The target was CTP--molybdopterin cytidylyltransferase from a Gammaproteobacteria bacterium.

Target sequence: MTTTGALLLAAGKSRRFGGDKRAARLPSGTTVAAETLHHLSAAFDAVHVVLRENDSDAFIESLTIEAPNAGFSRCQDAHLGMGHSLAHGVAQVVNWDCLAVCLADMPFIQARTYRQLIEAFKAEASSGAILVPTYQSKRGHPVLFGSEHFPAMQLLQGDEGAKTLLEAQANNVHFVEINDAAILRDIDQPTDLLSTAKRD

Starting nanobody, numbered sequentially along the chain: QVQLAETGGGLVQPGGARTLSCAASESISSFSTMGWYRQAPGKPRELVAEIISDGSTYYGDSLKGRFTISRDNAANTVNLQMNNLAPEDTALYYCNARRWVDNLRLSYWGQGTQVTVSS

All structures and effects on binding were computed predictions, not measurements.

## Round 1

For p.Ile52Val/p.Tyr58Phe/p.Arg98Lys, predicted binding was higher than for the starting design, and the edits were kept. In CDR2, Ile52 and Tyr58 had made no consistent contact, whereas Val52 lay against target Asp57 and Glu61, and Phe58 against target Ala58, Glu61 and Ser62. In CDR3, Lys98 gave up the arginine's salt bridge to target Glu61.

Binder Trp100 also gained a hydrogen bond to target Asp57, while framework Tyr37 and Trp109 left target Pro68. Smaller side chains may have let CDR2 settle onto the target helix, though no edit was tested alone.

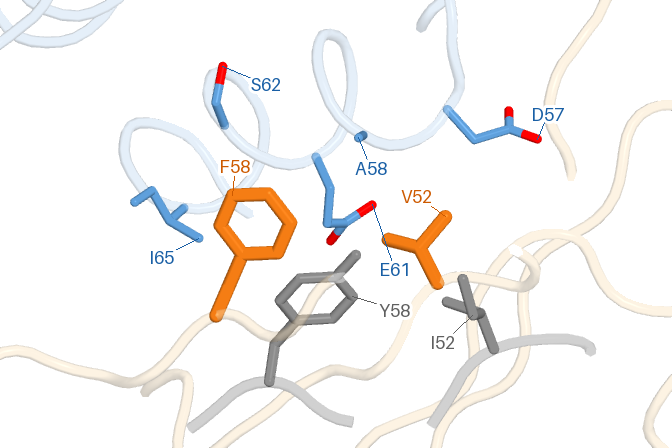
Edits p.Tyr58Phe/p.Ile52Val, with old side chains gray, new ones orange, and target Asp57, Ala58, Glu61, Ser62 and Ile65 blue. In every panel, a dashed line is a polar contact in that particular model; the discussion ignores those that don't recur across predictions.

## Round 2

The edits p.Thr33Ala/p.Arg99Gln favored binding in the model and were carried forward. Binder position 33 touched target Glu61 before and after, and position 99 had no lasting contact either way. Elsewhere, binder Ser53 gained a hydrogen bond to target Asp57, binder Lys98 closed against target Glu61, and binder Phe58 left target Ala58. The benefit may therefore have come indirectly, from a shift in how the loops sat.

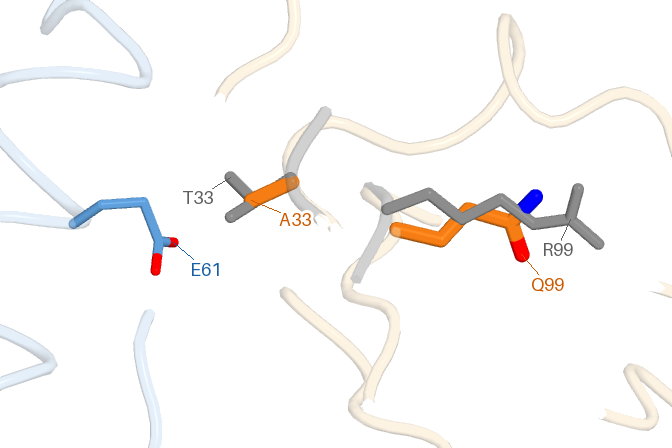
Edits p.Thr33Ala/p.Arg99Gln, with target Glu61.

## Round 3

Relative to the best design so far, p.Ser32Ala/p.Phe58Gly/p.Arg105Gly was predicted to bind far worse and was dropped. The variant could not be placed reliably on the target. Binder Ser32 had touched target Asp57, and binder Phe58 had covered target Glu61, Ser62 and Ile65. Binder Arg105 had formed a salt bridge with target Glu61 and hydrogen bonds to target Thr64 and the Phe72 backbone. Glycine removes a side chain and loosens the backbone, and either effect could have contributed.

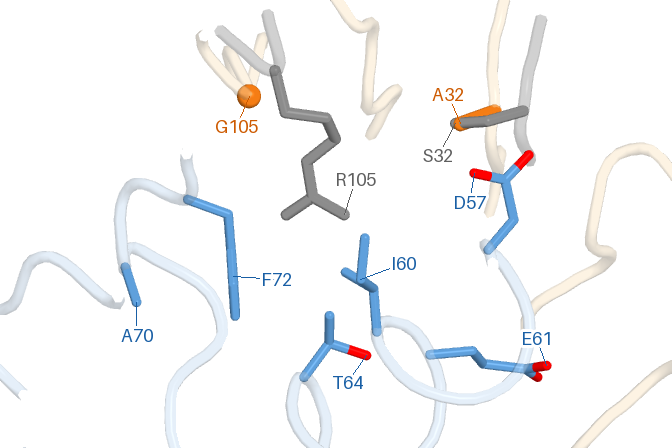
Edits p.Arg105Gly/p.Ser32Ala, with target Asp57, Glu61, Thr64 and Phe72.

## Round 4

When p.Lys98His/p.Trp100Glu/p.Asn103Gln was applied, predicted binding fell sharply, leaving no dependable model of the complex, and the edits were discarded. Binder Lys98 had paired with target Glu61, and binder Asn103 with the backbone of target Arg74. Binder Trp100 had rested on target Ile60, Phe72, Ser73 and Arg74. Losing a positive charge and swapping an indole for a carboxylate probably suited this acidic, partly hydrophobic patch poorly.

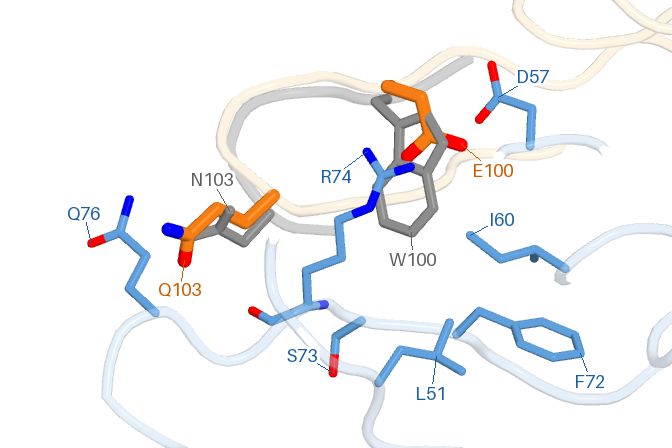
Edits p.Trp100Glu/p.Asn103Gln laid onto the earlier design's pose, with target Asp57, Ile60, Phe72 and Arg74.

## Round 5

For p.Asp54Asn/p.Phe58Tyr, computed binding was lower, so the round 2 design stood. Binder position 54 only grazed target Ala58 with either residue. Binder Tyr58 hydrogen-bonded to the backbone of that alanine and still met target Ile65, but lost the phenylalanine's packing against target Glu61 and Ser62. The added hydroxyl may have been unwelcome despite the new bond, although its effect was not isolated.

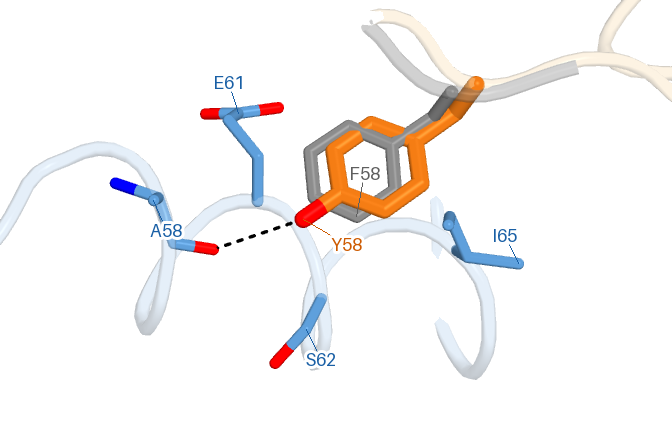
Edit p.Phe58Tyr, with target Ala58, Glu61, Ser62 and Ile65.

## Round 6

Within the binding loops, p.Glu50Arg/p.Ser53Val/p.Leu104Ile disfavored predicted binding and was not kept. Binder Arg50 turned a like-charge approach to target Glu61 into a salt bridge, but binder Lys98 lost its own bridge and packing there, so one ion pair seems merely to have replaced another. Binder Val53 lacked the serine's hydrogen bond to target Asp57, and binder Ile104 stayed as peripheral as the leucine.

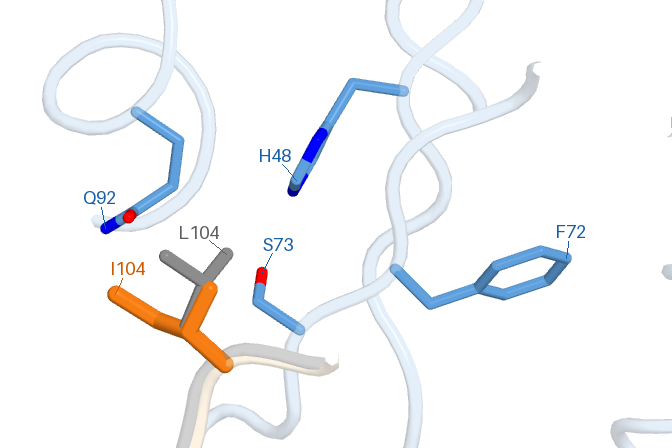
Edit p.Leu104Ile, with target His48, Phe72, Ser73 and Gln92.

## Round 7

Compared with the best design so far, p.Ser56Val/p.Trp100His was expected to bind much worse and was set aside. No trustworthy binding mode emerged. Binder Ser56 had only brushed target Ala58, making the loss of binder Trp100 the likelier cause. Histidine's smaller ring may not span the gap from target Asp57 and Ile60 on the helix to Phe72 through Arg74 on the strand.

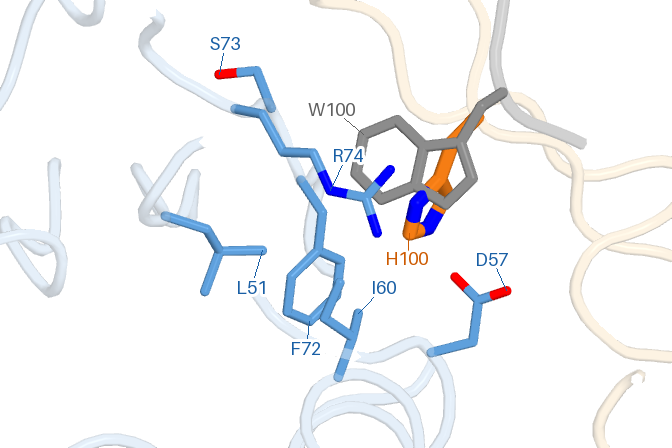
Edit p.Trp100His laid onto the earlier design's pose, with target Asp57, Ile60, Phe72, Ser73 and Arg74.

## Round 8

With p.Ser53Trp/p.Phe58Tyr applied, modelled binding dropped steeply, and neither edit was retained. Binder Trp53 still hydrogen-bonded to target Asp57, while binder Tyr58 lost touch with target Ser62. Binder Ser32 also came away from target Asp57, and binder Ala33 and Glu50 from target Glu61. This suggested that the bulky indole had pushed its neighbors off the helix.

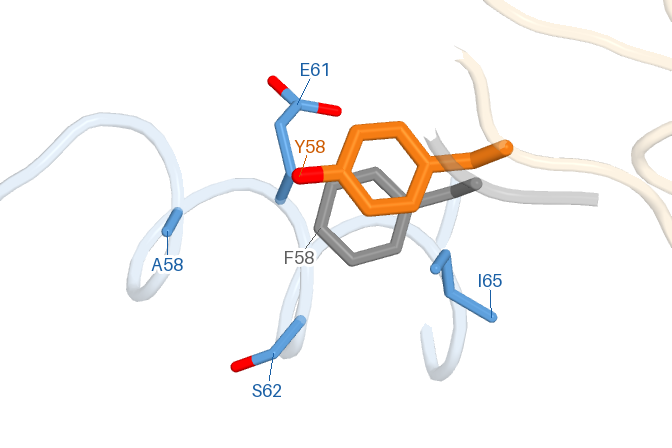
Edit p.Phe58Tyr, with target Ala58, Glu61, Ser62 and Ile65.

## Round 9

For p.Glu50Gly/p.Asn103Ser, predicted binding was about steady, and the round 2 design remained in place. Binder Gly50 removed the like charge near target Glu61, but both that position and binder Lys98 stopped packing there, perhaps cancelling the relief. Binder Ser103 lost the asparagine's packing against target Arg74 yet kept the backbone hydrogen bond, which needs no particular side chain.

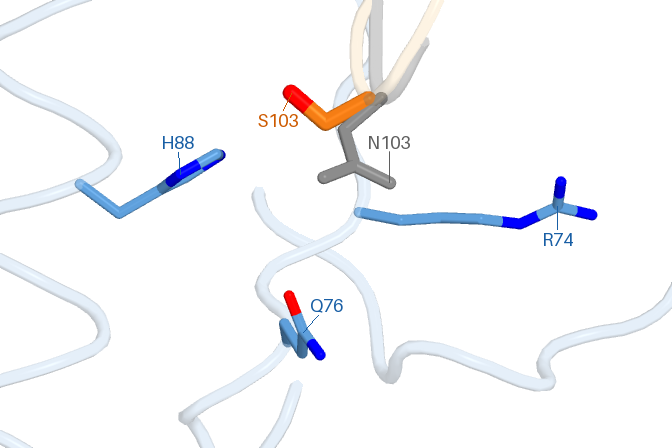
Edit p.Asn103Ser, with target Arg74, Gln76 and His88.

## Round 10

The pair p.Ser53Gly/p.Asn103Arg had a roughly neutral influence on computed binding and was not adopted. Binder Gly53 gave up the hydrogen bond to target Asp57. Binder Arg103 kept the backbone bond to target Arg74 and added a salt bridge to target Glu53 and a hydrogen bond to target Gln76. Either the gains offset the loss, or none of them mattered much.

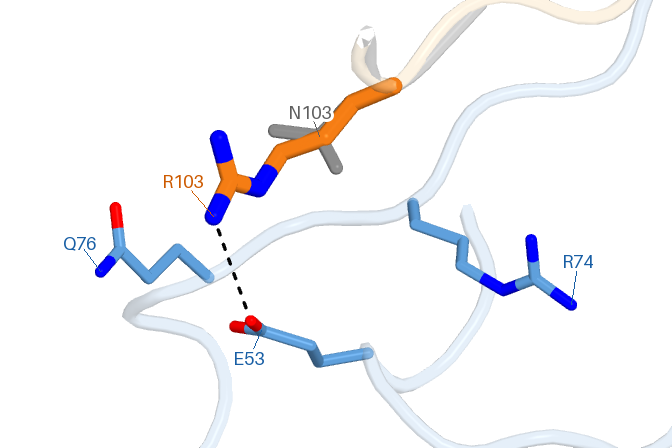
Edit p.Asn103Arg, with target Glu53, Arg74 and Gln76.

## Round 11

Against the best design so far, p.Ser32Ile/p.Glu50Arg/p.Phe58Leu was predicted to bind far more weakly and was rejected. Its placement was too uncertain to read contacts from. The replaced binder residues had all lain on the target helix, Ser32 at target Asp57 and the others around target Glu61. Added bulk at 32 and 50 and the loss of a flat ring at 58 could each have spoiled that fit.

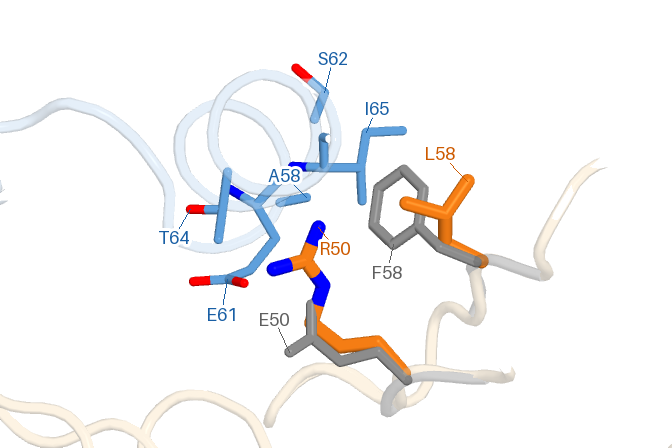
Edits p.Phe58Leu/p.Glu50Arg laid onto the earlier design's pose, with target Glu61, Ser62 and Ile65.

## Round 12

Once p.Ser32Asp/p.Leu104Asp/p.Arg105Ala was introduced, expected binding went far down, with no convincing docked structure, and the edits were dropped. Alanine could not reproduce binder Arg105's side-chain interactions with target Glu61 and Thr64. Binder Asp32 put an acid where serine had touched target Asp57, and binder Asp104 added another at the interface edge. Repulsion from the acidic helix plausibly compounded the lost contacts.

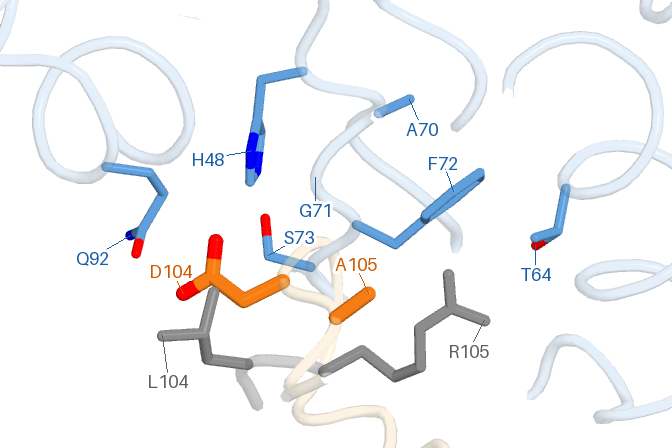
Edits p.Arg105Ala/p.Leu104Asp laid onto the earlier design's pose, with target His48, Thr64, Phe72 and Ser73.

## Round 13

For p.Ser53Ile/p.Asn103Tyr, modelled binding was lower, and the edits were left behind. Binder Ile53 lost the hydrogen bond to target Asp57. Binder Tyr103 held the backbone bond to target Arg74 but moved its packing to target His88 and Gln92. Because glycine at binder position 53 had been tolerated, while valine, tryptophan and isoleucine all appeared in poorer designs, bulk seemed a better explanation than the missing bond.

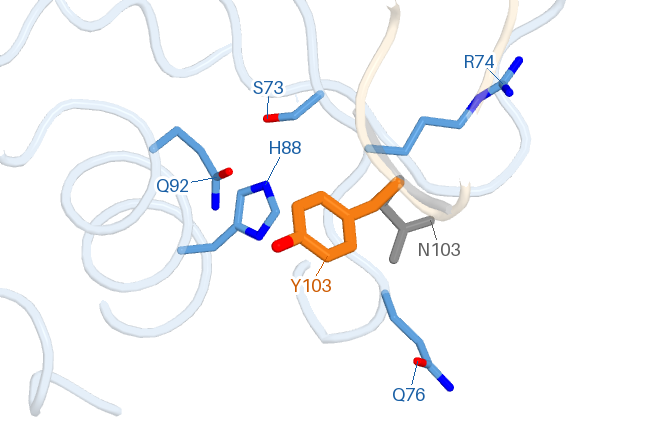
Edit p.Asn103Tyr, with target Arg74, His88 and Gln92.

## Round 14

Within CDR2, p.Ser56Asp/p.Phe58Tyr strongly disfavored predicted binding and was not kept. Binder Asp56 skimmed target Ala58 as the serine had. Binder Tyr58 preserved the ring's packing and added a hydrogen bond to that alanine's backbone. These contacts did not explain the large loss, though extra negative charge near the acidic helix may have contributed.

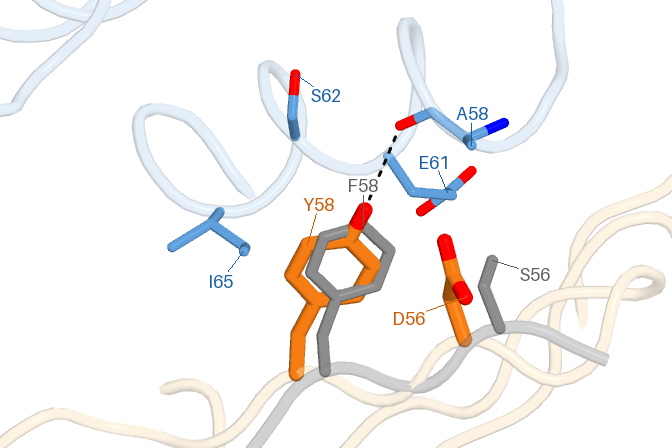
Edits p.Phe58Tyr/p.Ser56Asp, with target Ala58, Glu61, Ser62 and Ile65.

## Round 15

Relative to the best design so far, p.Trp100Ile/p.Leu104Tyr was computed to bind far worse and was discarded. It had no reliable bound position. Binder Leu104 had made only glancing contact, so the loss of binder Trp100 was again the main suspect: isoleucine offers neither a broad ring nor a side-chain donor for target Asp57. Crowding by binder Tyr104 could not be excluded.

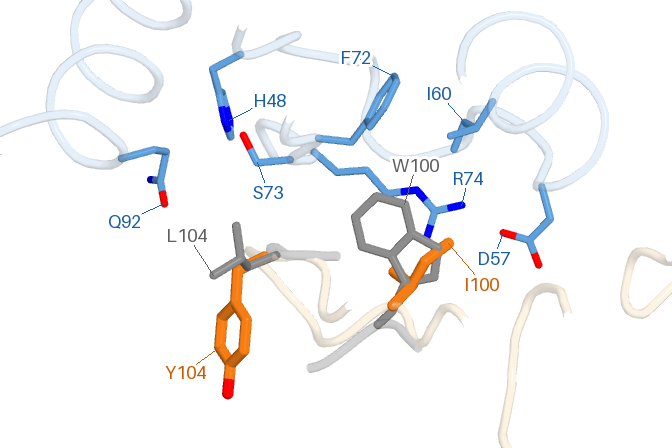
Edits p.Leu104Tyr/p.Trp100Ile laid onto the earlier design's pose, with target Asp57, Ile60, Phe72 and Gln92.

## Round 16

When p.Ser56Thr/p.Leu106Gln was applied, predicted binding went up, and both edits were kept. Binder Thr56 sat against target Ala58, which the serine had scarcely reached, presumably through its extra methyl group. Binder position 106 made no stable contact as leucine or glutamine, but an indirect contribution remained possible.

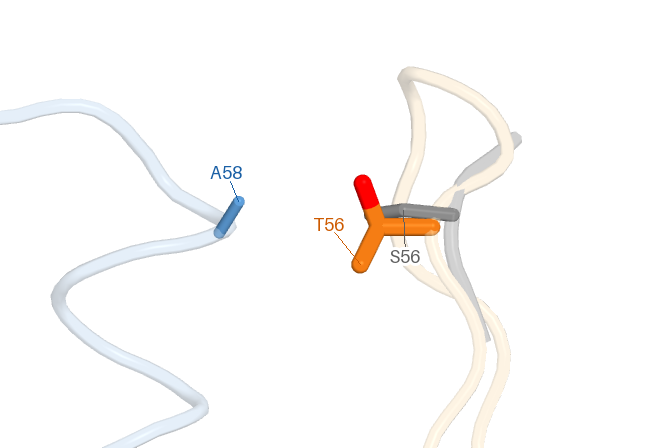
Edit p.Ser56Thr, with target Ala58.

## The resulting design and what the target favors

The best design overall came from round 16 and carried p.Thr33Ala/p.Ile52Val/p.Ser56Thr/p.Tyr58Phe/p.Arg98Lys/p.Arg99Gln/p.Leu106Gln. It was predicted to bind far better than the start, with a confidently modelled interface.

Final sequence: QVQLAETGGGLVQPGGARTLSCAASESISSFSAMGWYRQAPGKPRELVAEIVSDGTTFYGDSLKGRFTISRDNAANTVNLQMNNLAPEDTALYYCNAKQWVDNLRQSYWGQGTQVTVSS

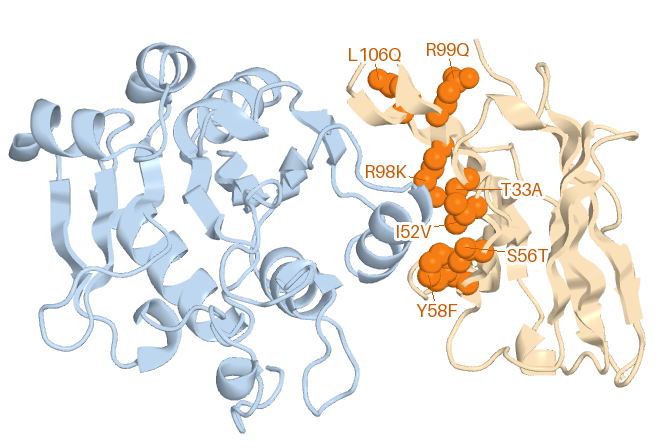
The whole final complex, with the target pale blue, the binder pale orange and side chains that differ from the start as orange spheres.

The predictions favored a CDR3 that bridged the target's helix and strand. That meant tryptophan at binder position 100, reaching from target Asp57 and Ile60 to Phe72 through Arg74, and positive charges at binder Lys98 and Arg105 to meet target Glu61. Binder position 103 bonded to target Arg74 through its backbone and appeared to accept asparagine, serine or arginine.

Along the helix, they favored compact binder residues (Ser32, Ala33, Val52, Thr56, and serine or glycine at 53), with the hydrophobic binder Phe58 and Leu47 covering target Ile65. They argued against replacing binder Trp100, shortening binder Arg105, or putting bulk at 53, arginine at 50, tyrosine or a smaller residue at 58, or new acids near the helix. Every round combined edits, so these preferences for single positions remain inferences.